The target is a Tat pathway signal sequence domain protein from an unclassified Neisseria.

Target sequence: MKTTVLTTALAALTLAALPAAGAEENANRRACRLGAELFYIINDAAINGQTEQQAMSRAENAVTQKFPGAGQELYHRLRDSGHLAQKFREMKSFDQTADKNIGTADKLRRNKESYAQALQKCAAEN

Starting nanobody, numbered sequentially along the chain: QVQLVESGGGLVQAEGSLRLSCLVSGDIFGAFAIGWYRQAPGKQREFVARIFLGIILQYADSVRGRFTISKDNSKKTLYLQMGSLQPEDTAVYYCRLSGFDDYWGQGTQVTVSS

Predicted structure:
């Protein structure tokens, strides 16, 4: 398993965890994956103390890489409305006040776990 | 902690309308989606409608054009306006918030008689 994990983890991530991108993905699943990705990125940026500009740049880069076509169009509407930036500011405020007693490593782990669970639900429910 | 309390269910005749409410208590800033699911007797719980990141609306095909999801942030309330109701819409309707954790309400019964 571990020596095949480089190939099998990439192939297993490619075969099991990386659904085929493109025209065959239904719109609900694509929107679900996009929401999970953006939530993960802006929350990770907030936990790491990044600026709004850094968080928005990270979101743009990830969408360009992972969400071509209709997914990118959906992201542009979310970006241009200002709602994504507002959600980041809300997450940064939450991280600095309500969630201040949780260590940074635990916050990062919780965010990764939430992202993985969200992707599984996107596949199962759409 | 987040709590979700649904209300507005009841008995209605076919072609009628109902509006469901979900009162959200607690801090929802960690949420990426909030929405409605339903479960008819003997069936699996199914997605009805959802709002992603506050502005992206999604609907199940079976309710598109008949149901409208919305929210009022000042009242911390999610709504489902259900129109042109049919007997097959009979179910327990659940509010769900997805984020760091998943939260579910207790459900509210909707019964559509013919």
């Amino acid at each position: 398993m571990k020596t095949t994990v480089l190939t099998t983890a990439l192939a297993a991530l490619t075969l099991a965890a990386l659904p085929a991108a493109g025209a065959e993905e239904n719109a609900n699943r694509r929107a679900c994956r996009l929401g999970a990705e953006l939530f993960y990125i802006i929350n990770d940026a907030a936990i790491n103390g990044q600026t709004e500009q850094q968080a928005m740049s990270r979101a743009e880069n990830a969408v360009t890489q992972k969400f071509p076509g209709a997914g990118q169009e959906l992201y542009h509407r979310l970006r241009d409305s200002g709602h994504l930036a507002q959600k980041f500011r809300e997450m940064k405020s939450f991280d600095q006040t309500a969630d201040k007693n949780i260590g940074t490593a635990d916050k990062l782990r919780r965010n990764k776990e939430s992202y993985a669970q969200a992707l599984q639900k996107c596949a199962a429910e759409n | 902690q987040v709590q979700l309390v649904e209300s507005g269910g009841g008995l209605v005749q076919a072609e009628g309308s109902l509006r469901l409410s979900c009162l959200v208590s607690g801090d929802i800033f960690g949420a990426f989606a909030i929405g409605w699911y339903r479960q008819a007797p003997g069936k699996q719980r199914e997605f009805v409608a959802r709002i992603f990141l506050g502005i992206i609306l999604q609907y199940a095909d079976s309710v598109r054009g008949r149901f409208t999801i919305s929210k009022d942030n000042s009242k911390k309330t999610l709504y489902l306006q259900m129109g042109s109701l049919q007997p097959e819409d009979t179910a327990v309707y659940y509010c769900r918030l997805s984020g760091f954790d998943d939260y579910w309400g207790q459900g509210t019964q909707v019964t559509v008689s013919s």

All structures and effects on binding here are computed, not measured, and reflect how a structure prediction model judges the interface.

## Trial 1: positions 53 and 96

The starting nanobody, the first incumbent, receives Leu53Asp in CDR2 and Arg96Trp in CDR3. It has no reliable pose, so neither old residue has known partners. The pair is predicted to weaken the interaction. The variant's placement is also uncertain, leaving the loss unexplained.

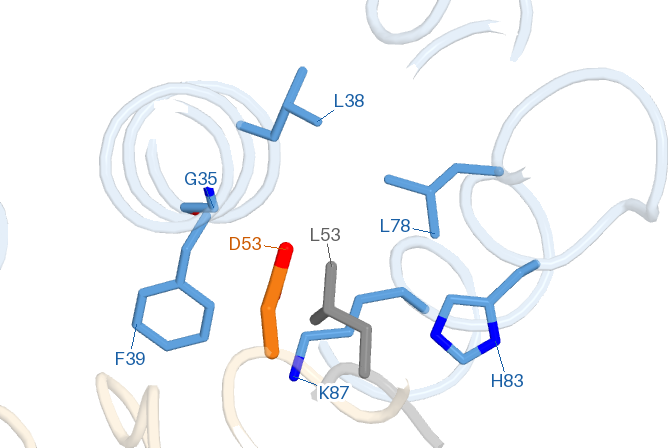
Leu53Asp near target Leu38, Phe39 and Leu78, with the old side chain gray, the new one orange and target residues blue. The close-ups each come from a single predicted structure, whose polar contacts are dashed; only those that persist from model to model count as bonds in the text.

## Trial 2: positions 52, 53 and 55

Phe52Tyr adds a hydroxyl to CDR2, while Leu53Val and Ile55Val shorten two hydrophobic side chains. The model reports impaired binding. Neither design docks convincingly, so contacts offer no reason.

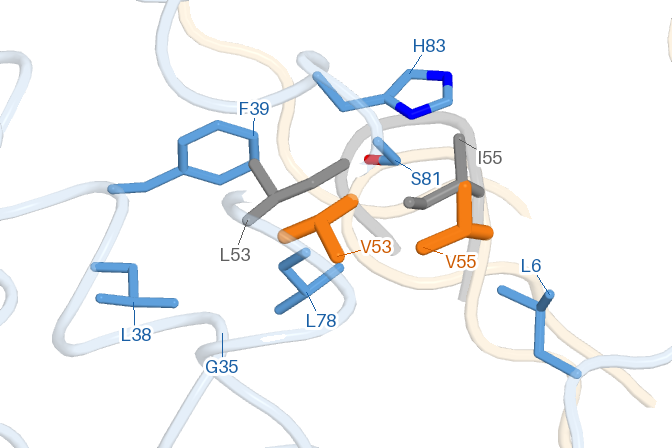
Leu53Val and Ile55Val near target Leu38, Leu78 and His83.

## Trial 3: positions 52 and 55

Phe52Tyr now accompanies Ile55Leu, which shifts a side-chain branch. The variant is predicted to bind about as tightly as the incumbent. Its pose remains unresolved, and the starting design stays.

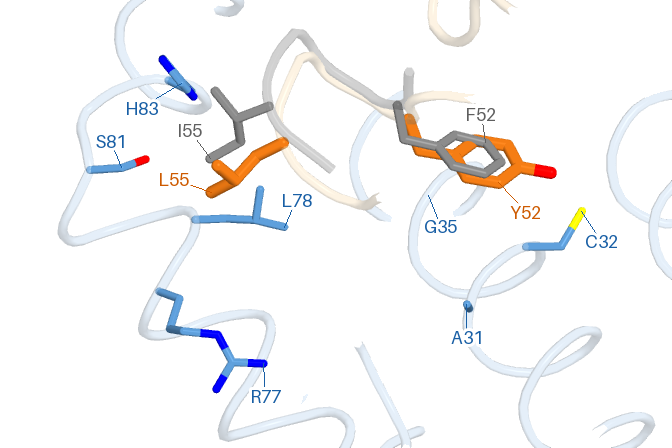
Ile55Leu and Phe52Tyr near target Cys32, Gly35 and Leu78.

## Trial 4: position 58

Gln58Phe exchanges a CDR2 amide, its partners unknown, for an aromatic ring. The replacement is computed to be binding-neutral. No dependable pose emerges, and it is dropped.

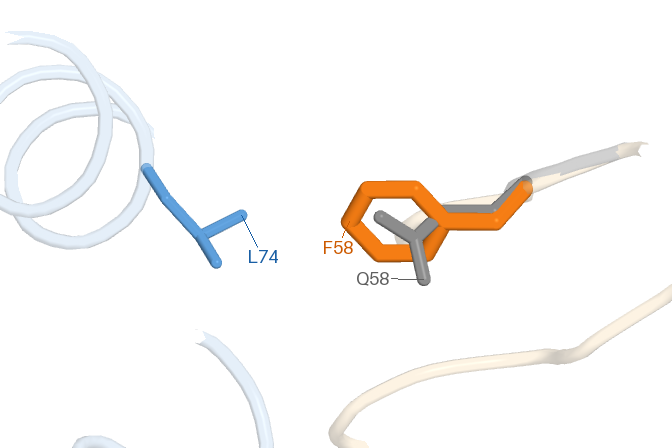
Gln58Phe near target Leu74, with the old binder laid onto the new pose.

## Trial 5: position 52

Phe52Ile substitutes a smaller, branched side chain for a ring with no assignable contacts. When it is introduced, predicted binding improves greatly, and the variant becomes the incumbent.

A well-defined pose appears, with Ile52 against target Cys32 and Gly35. Glycine has no side chain, so a helix can be approached closely there. Isoleucine plausibly fits where phenylalanine and tyrosine are too bulky.

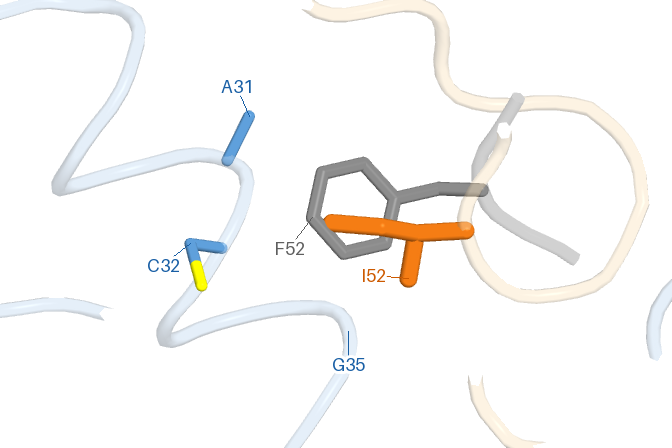
Phe52Ile beside target Ala31, Cys32 and Gly35.

## Trial 6: positions 28, 30 and 53

The replacements are Ile28Gln and Gly30Ser in CDR1, with Leu53Asn. Ile28 grazes target Lys87, and Gly30 brushes target Phe39, Met91 and Phe94. Leu53 lies against target Gly35, Leu38, Phe39 and Lys87. In their presence, modelled binding appears diminished.

Gln28 finds no steady partner. Ser30 meets Phe39 and Met91 and hydrogen-bonds to target Asn43, while Asn53 bonds to the Gly35 backbone. Binder Asp101 gains a salt bridge to target Arg110, but binder Phe100 leaves Phe94. The new polar contacts may not repay the lost hydrophobic ones.

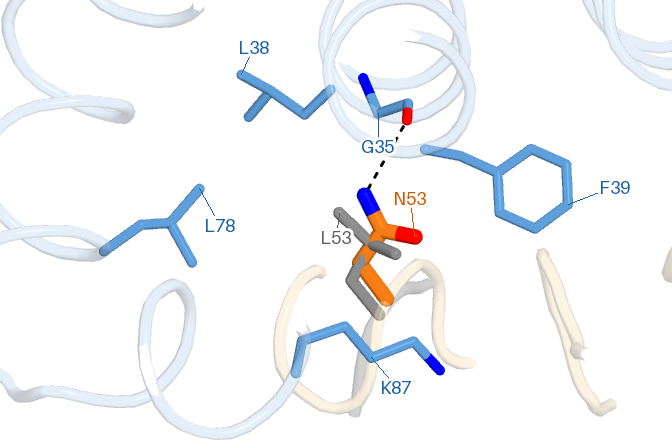
Leu53Asn beside target Gly35, Leu38 and Phe39.

## Trial 7: positions 28, 99 and 102

Ile28Leu accompanies Gly99Ser and Asp102Asn in CDR3. Besides Ile28's light contact with target Lys87, Gly99 skims target Phe39 and Ser114, and Asp102 forms a salt bridge with target Lys121. The set is predicted to weaken the interaction sharply.

Ser99 gains a backbone hydrogen bond to Ser114, but Leu28 has no stable contact and Asn102 only brushes target Gln117. Binder Ala31 and Leu53 lose Lys87, and binder Phe100 loses target Phe94. The broken salt bridge is a plausible cause, though it is not tested alone.

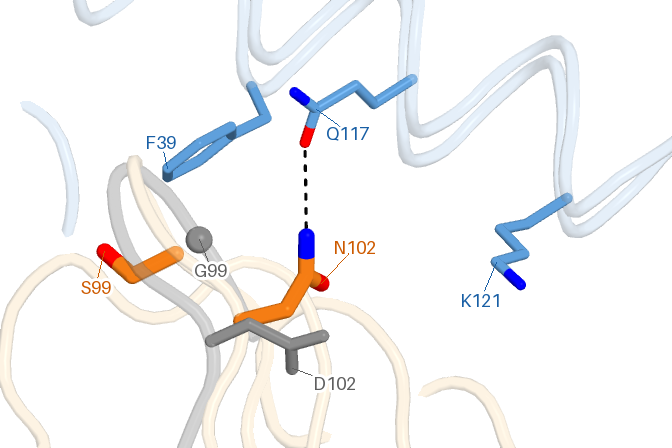
Gly99Ser and Asp102Asn near target Phe39, Gln117 and Lys121.

## Trial 8: positions 30, 56 and 100

This trial combines Gly30Ile, Ile56Ser and Phe100Leu. Gly30 lightly meets target Phe39, Met91 and Phe94, and Ile56 grazes target Ala31, Gly35 and Leu74. Phe100 nestles among target Phe39, Asn43, Met91, Phe94, Arg110 and Asn111. The model reports severely impaired binding.

The pose becomes uncertain. Crowding at position 30, lost hydrophobic surface at 56 and removal of the ring could each contribute.

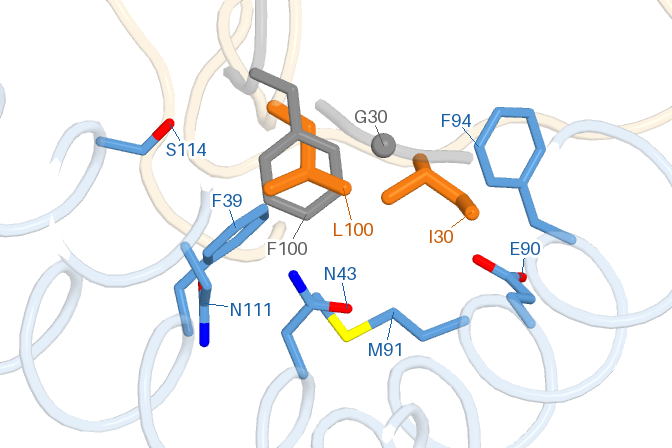
Phe100Leu and Gly30Ile near target Phe39, Met91 and Phe94.

## Trial 9: position 53

Leu53Ser alone removes the leucine resting on target Gly35, Leu38, Phe39 and Lys87. The variant is predicted to bind far less tightly than the incumbent.

Ser53 offers only a hydrogen bond to the Gly35 backbone. Binder Phe47 loses target Glu125, and binder Phe100 loses Phe39. This largely nonpolar patch seems to need a full-sized hydrophobic partner, consistent with the losses in trials containing aspartate, valine or asparagine here.

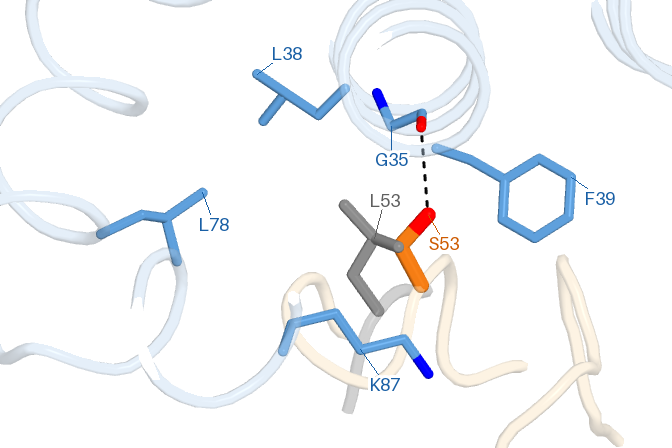
Leu53Ser beside target Gly35, Leu38 and Phe39.

## Trial 10: positions 52, 58 and 100

Ile52Phe, Gln58Asn and Phe100Asn enter together. Ile52 contacts target Cys32 and Gly35, Gln58 hydrogen-bonds to the backbone of target Asn28, and Phe100 occupies the site around target Phe39, Met91 and Phe94. The combination is a large computed loss for binding.

No trustworthy pose survives. Undoing trial 5 could account for this, although the other replacements may contribute.

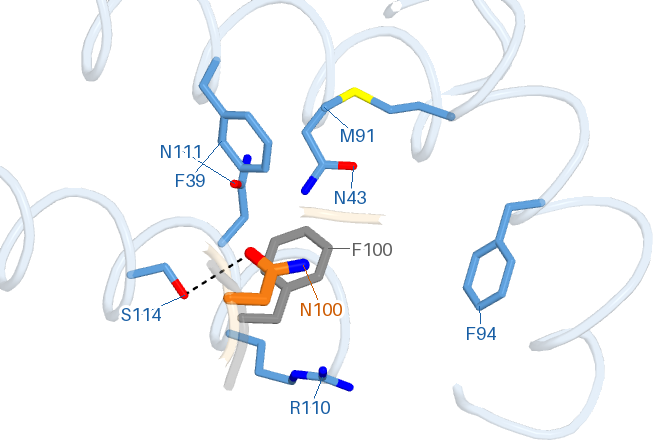
Phe100Asn near target Phe39, Met91 and Phe94.

## Trial 11: positions 27 and 58

Asp27Glu lengthens a CDR1 acid lying against target Phe94, and Gln58Asn shortens the amide bonded to target Asn28. When both are introduced, predicted binding improves, and they pass into the new incumbent.

Glu27 just reaches target Ala98, while Asn58 brushes target Asn28, Ala31, Cys32 and Asn126. Binder Ile56 settles onto target Ala31, and binder Phe100 onto target Ser114. Binder Phe29 loses target Glu90, and binder Ala31 and Leu53 lose target Lys87. These mixed changes do not clearly explain the gain.

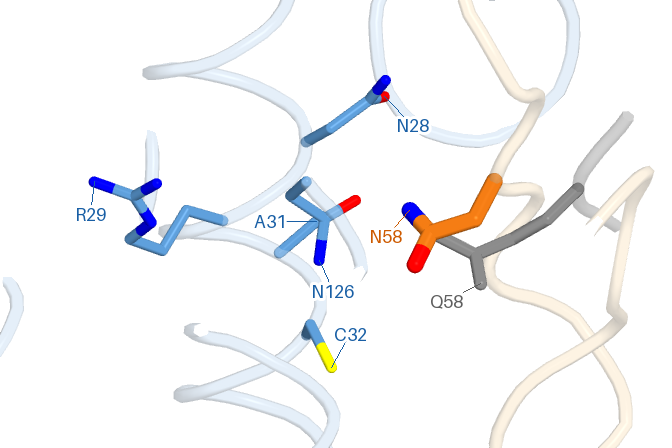
Gln58Asn near target Asn28, Cys32 and Asn126.

## Trial 12: positions 32 and 50

Phe32Tyr alters a CDR1 ring that covers target Gly35, Ala36, Phe39 and Ala118. Arg50Ser removes a CDR2 salt bridge to target Glu125. With both present, modelled binding appears greatly diminished.

The model can no longer place the binder reliably. A hydroxyl may be hard to bury on that nonpolar surface, and serine cannot replace arginine's charge or reach, but the two effects are not separated.

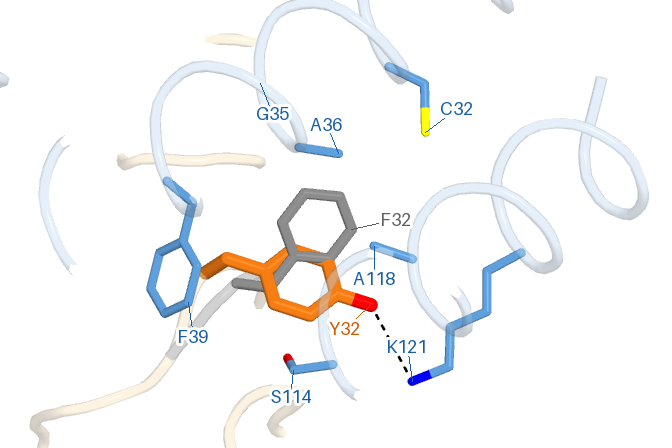
Phe32Tyr beside target Gly35, Ala36, Phe39 and Ala118.

## Trial 13: position 29

Phe29Ala removes a CDR1 ring that rests on target Phe94. It is predicted to leave the interaction essentially as it was, and the incumbent stays.

Ala29 still contacts Phe94, and binder Glu27 joins it, suggesting that the ring is dispensable.

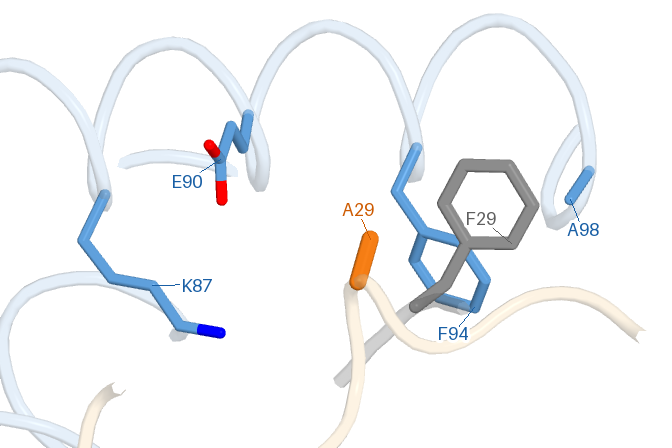
Phe29Ala near target Glu90 and Phe94.

## Trial 14: position 98

Ser98Gly removes a CDR3 side chain in marginal contact with target Lys121. The model reports impaired binding.

Gly98 has no steady partner, and binder Arg96 now lies against Lys121. Added loop flexibility or the closeness of like charges might be responsible.

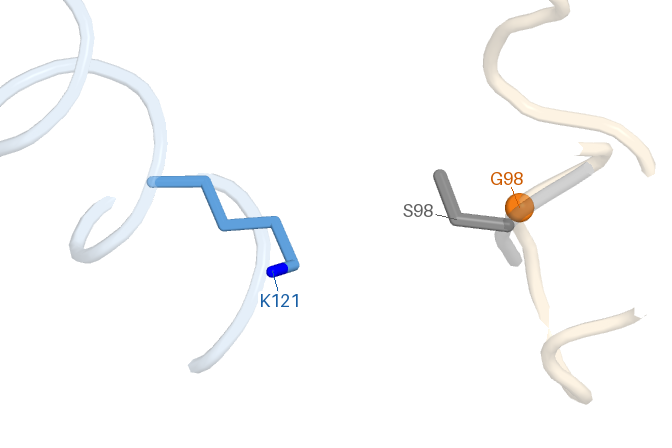
Ser98Gly near target Lys121.

## Trial 15: positions 28, 29 and 33

Ile28Thr, Phe29Ala and Ala33Ile all fall in CDR1. Of the old residues, only Phe29 has a steady partner, target Phe94. The variant is predicted to bind more tightly and becomes the incumbent.

Thr28 grazes target Lys87, and Ile33 grazes target Cys32. Ala29 meets target Glu90 and Phe94, and both it and binder Ala31 form backbone hydrogen bonds to Lys87. Binder Glu27 gains Phe94, and binder Arg50 bonds to the backbone of target Asn28. Binder Phe32, Phe47 and Ile52 lose target Ala118, Glu125 and Cys32, respectively.

The loop may be better seated against Lys87. Since Phe29Ala alone is neutral, the gain probably needs at least one of its companions.

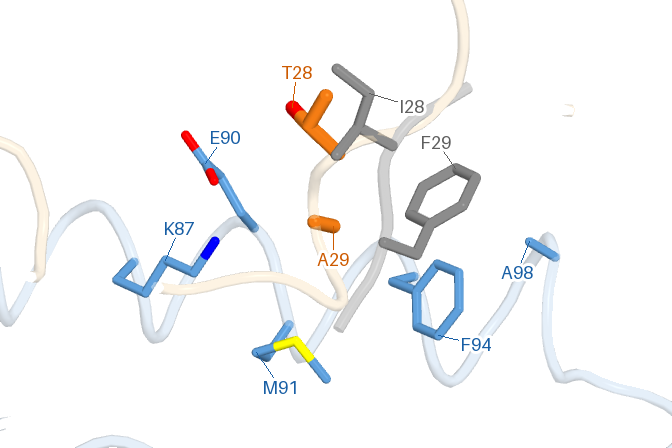
Phe29Ala and Ile28Thr near target Lys87, Glu90 and Phe94.

## Trial 16: position 31

Ala31Ser adds a hydroxyl to a binder residue whose backbone bonds to target Lys87. The replacement is computed to be binding-neutral and is not kept.

Ser31 retains the bond, which as a main-chain contact presumably tolerates either small side chain.

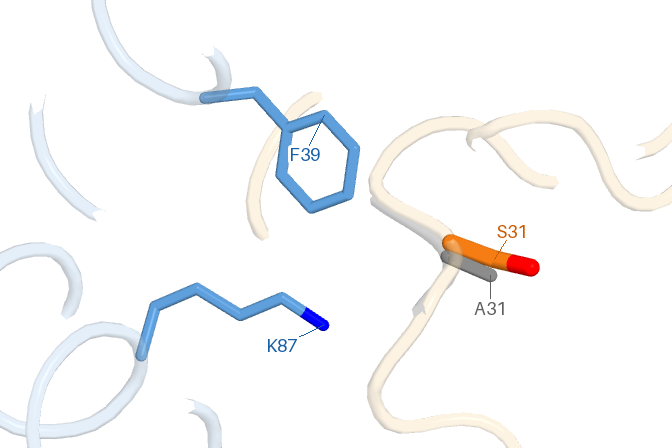
Ala31Ser near target Phe39 and Lys87.

## Trial 17: position 100

Phe100Asp puts an acid in place of the ring lodged among target Phe39, Asn43, Met91, Phe94 and Arg110. When it is introduced, predicted binding weakens.

Asp100 keeps only Phe39 and forms no salt bridge with Arg110. Binder Ala29 and Gly99 lose their backbone bonds to target Lys87 and Ser114. The site appears to need a large hydrophobic ring, which also fits the losses in trials containing leucine or asparagine here.

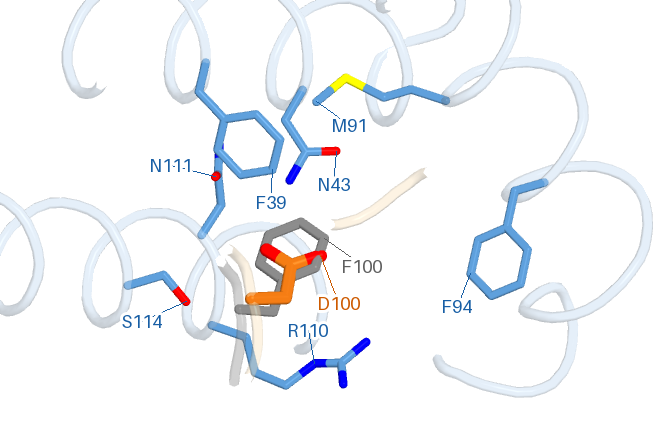
Phe100Asp near target Phe39, Met91, Phe94 and Arg110.

## What the target wants

The best design is the incumbent from trial 15, carrying Asp27Glu, Ile28Thr, Phe29Ala, Ala33Ile, Phe52Ile and Gln58Asn. It has a confidently modelled interface and far better predicted binding than the start.

Final sequence: QVQLVESGGGLVQAEGSLRLSCLVSGETAGAFIIGWYRQAPGKQREFVARIILGIILNYADSVRGRFTISKDNSKKTLYLQMGSLQPEDTAVYYCRLSGFDDYWGQGTQVTVSS

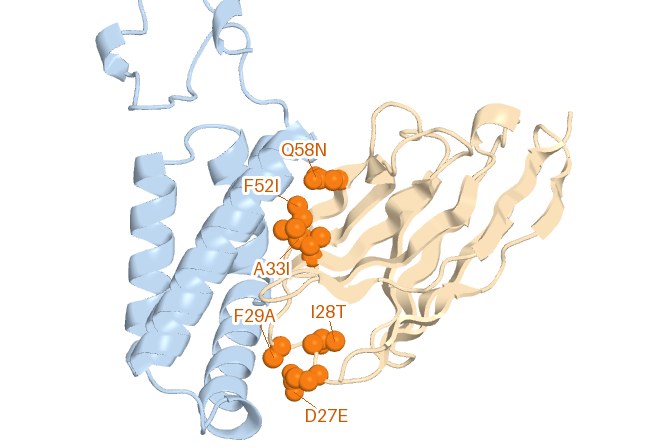
The final complex, with the target pale blue, the binder pale orange and side chains that differ from the start as orange spheres.

The predictions favor closely fitted hydrophobic side chains on the target's helices. Single replacements give the firmest evidence: compact isoleucine at binder position 52, leucine at 53 against target Gly35, Leu38 and Leu78, and phenylalanine at 100 among target Phe39, Met91 and Phe94. Binder Phe32 covers target Gly35, Ala36 and Phe39, while binder Ile55 and Ile56 extend the contact around target Leu78.

Polar contacts complete the interface, though their individual worth is untested. Binder Arg50 and Arg96 pair with target Glu125, which also hydrogen-bonds to framework Tyr37. Binder Asp102 pairs with target Lys121, and binder Asn58 bonds to target Asn28. Small residues suffice at binder positions 29 and 31, whose backbones engage target Lys87.

The predictions disfavor an aromatic ring at binder position 52, small or polar side chains at 53 and 100, and glycine at 98. With less certainty, they also argue against removing the charges at 50 and 102.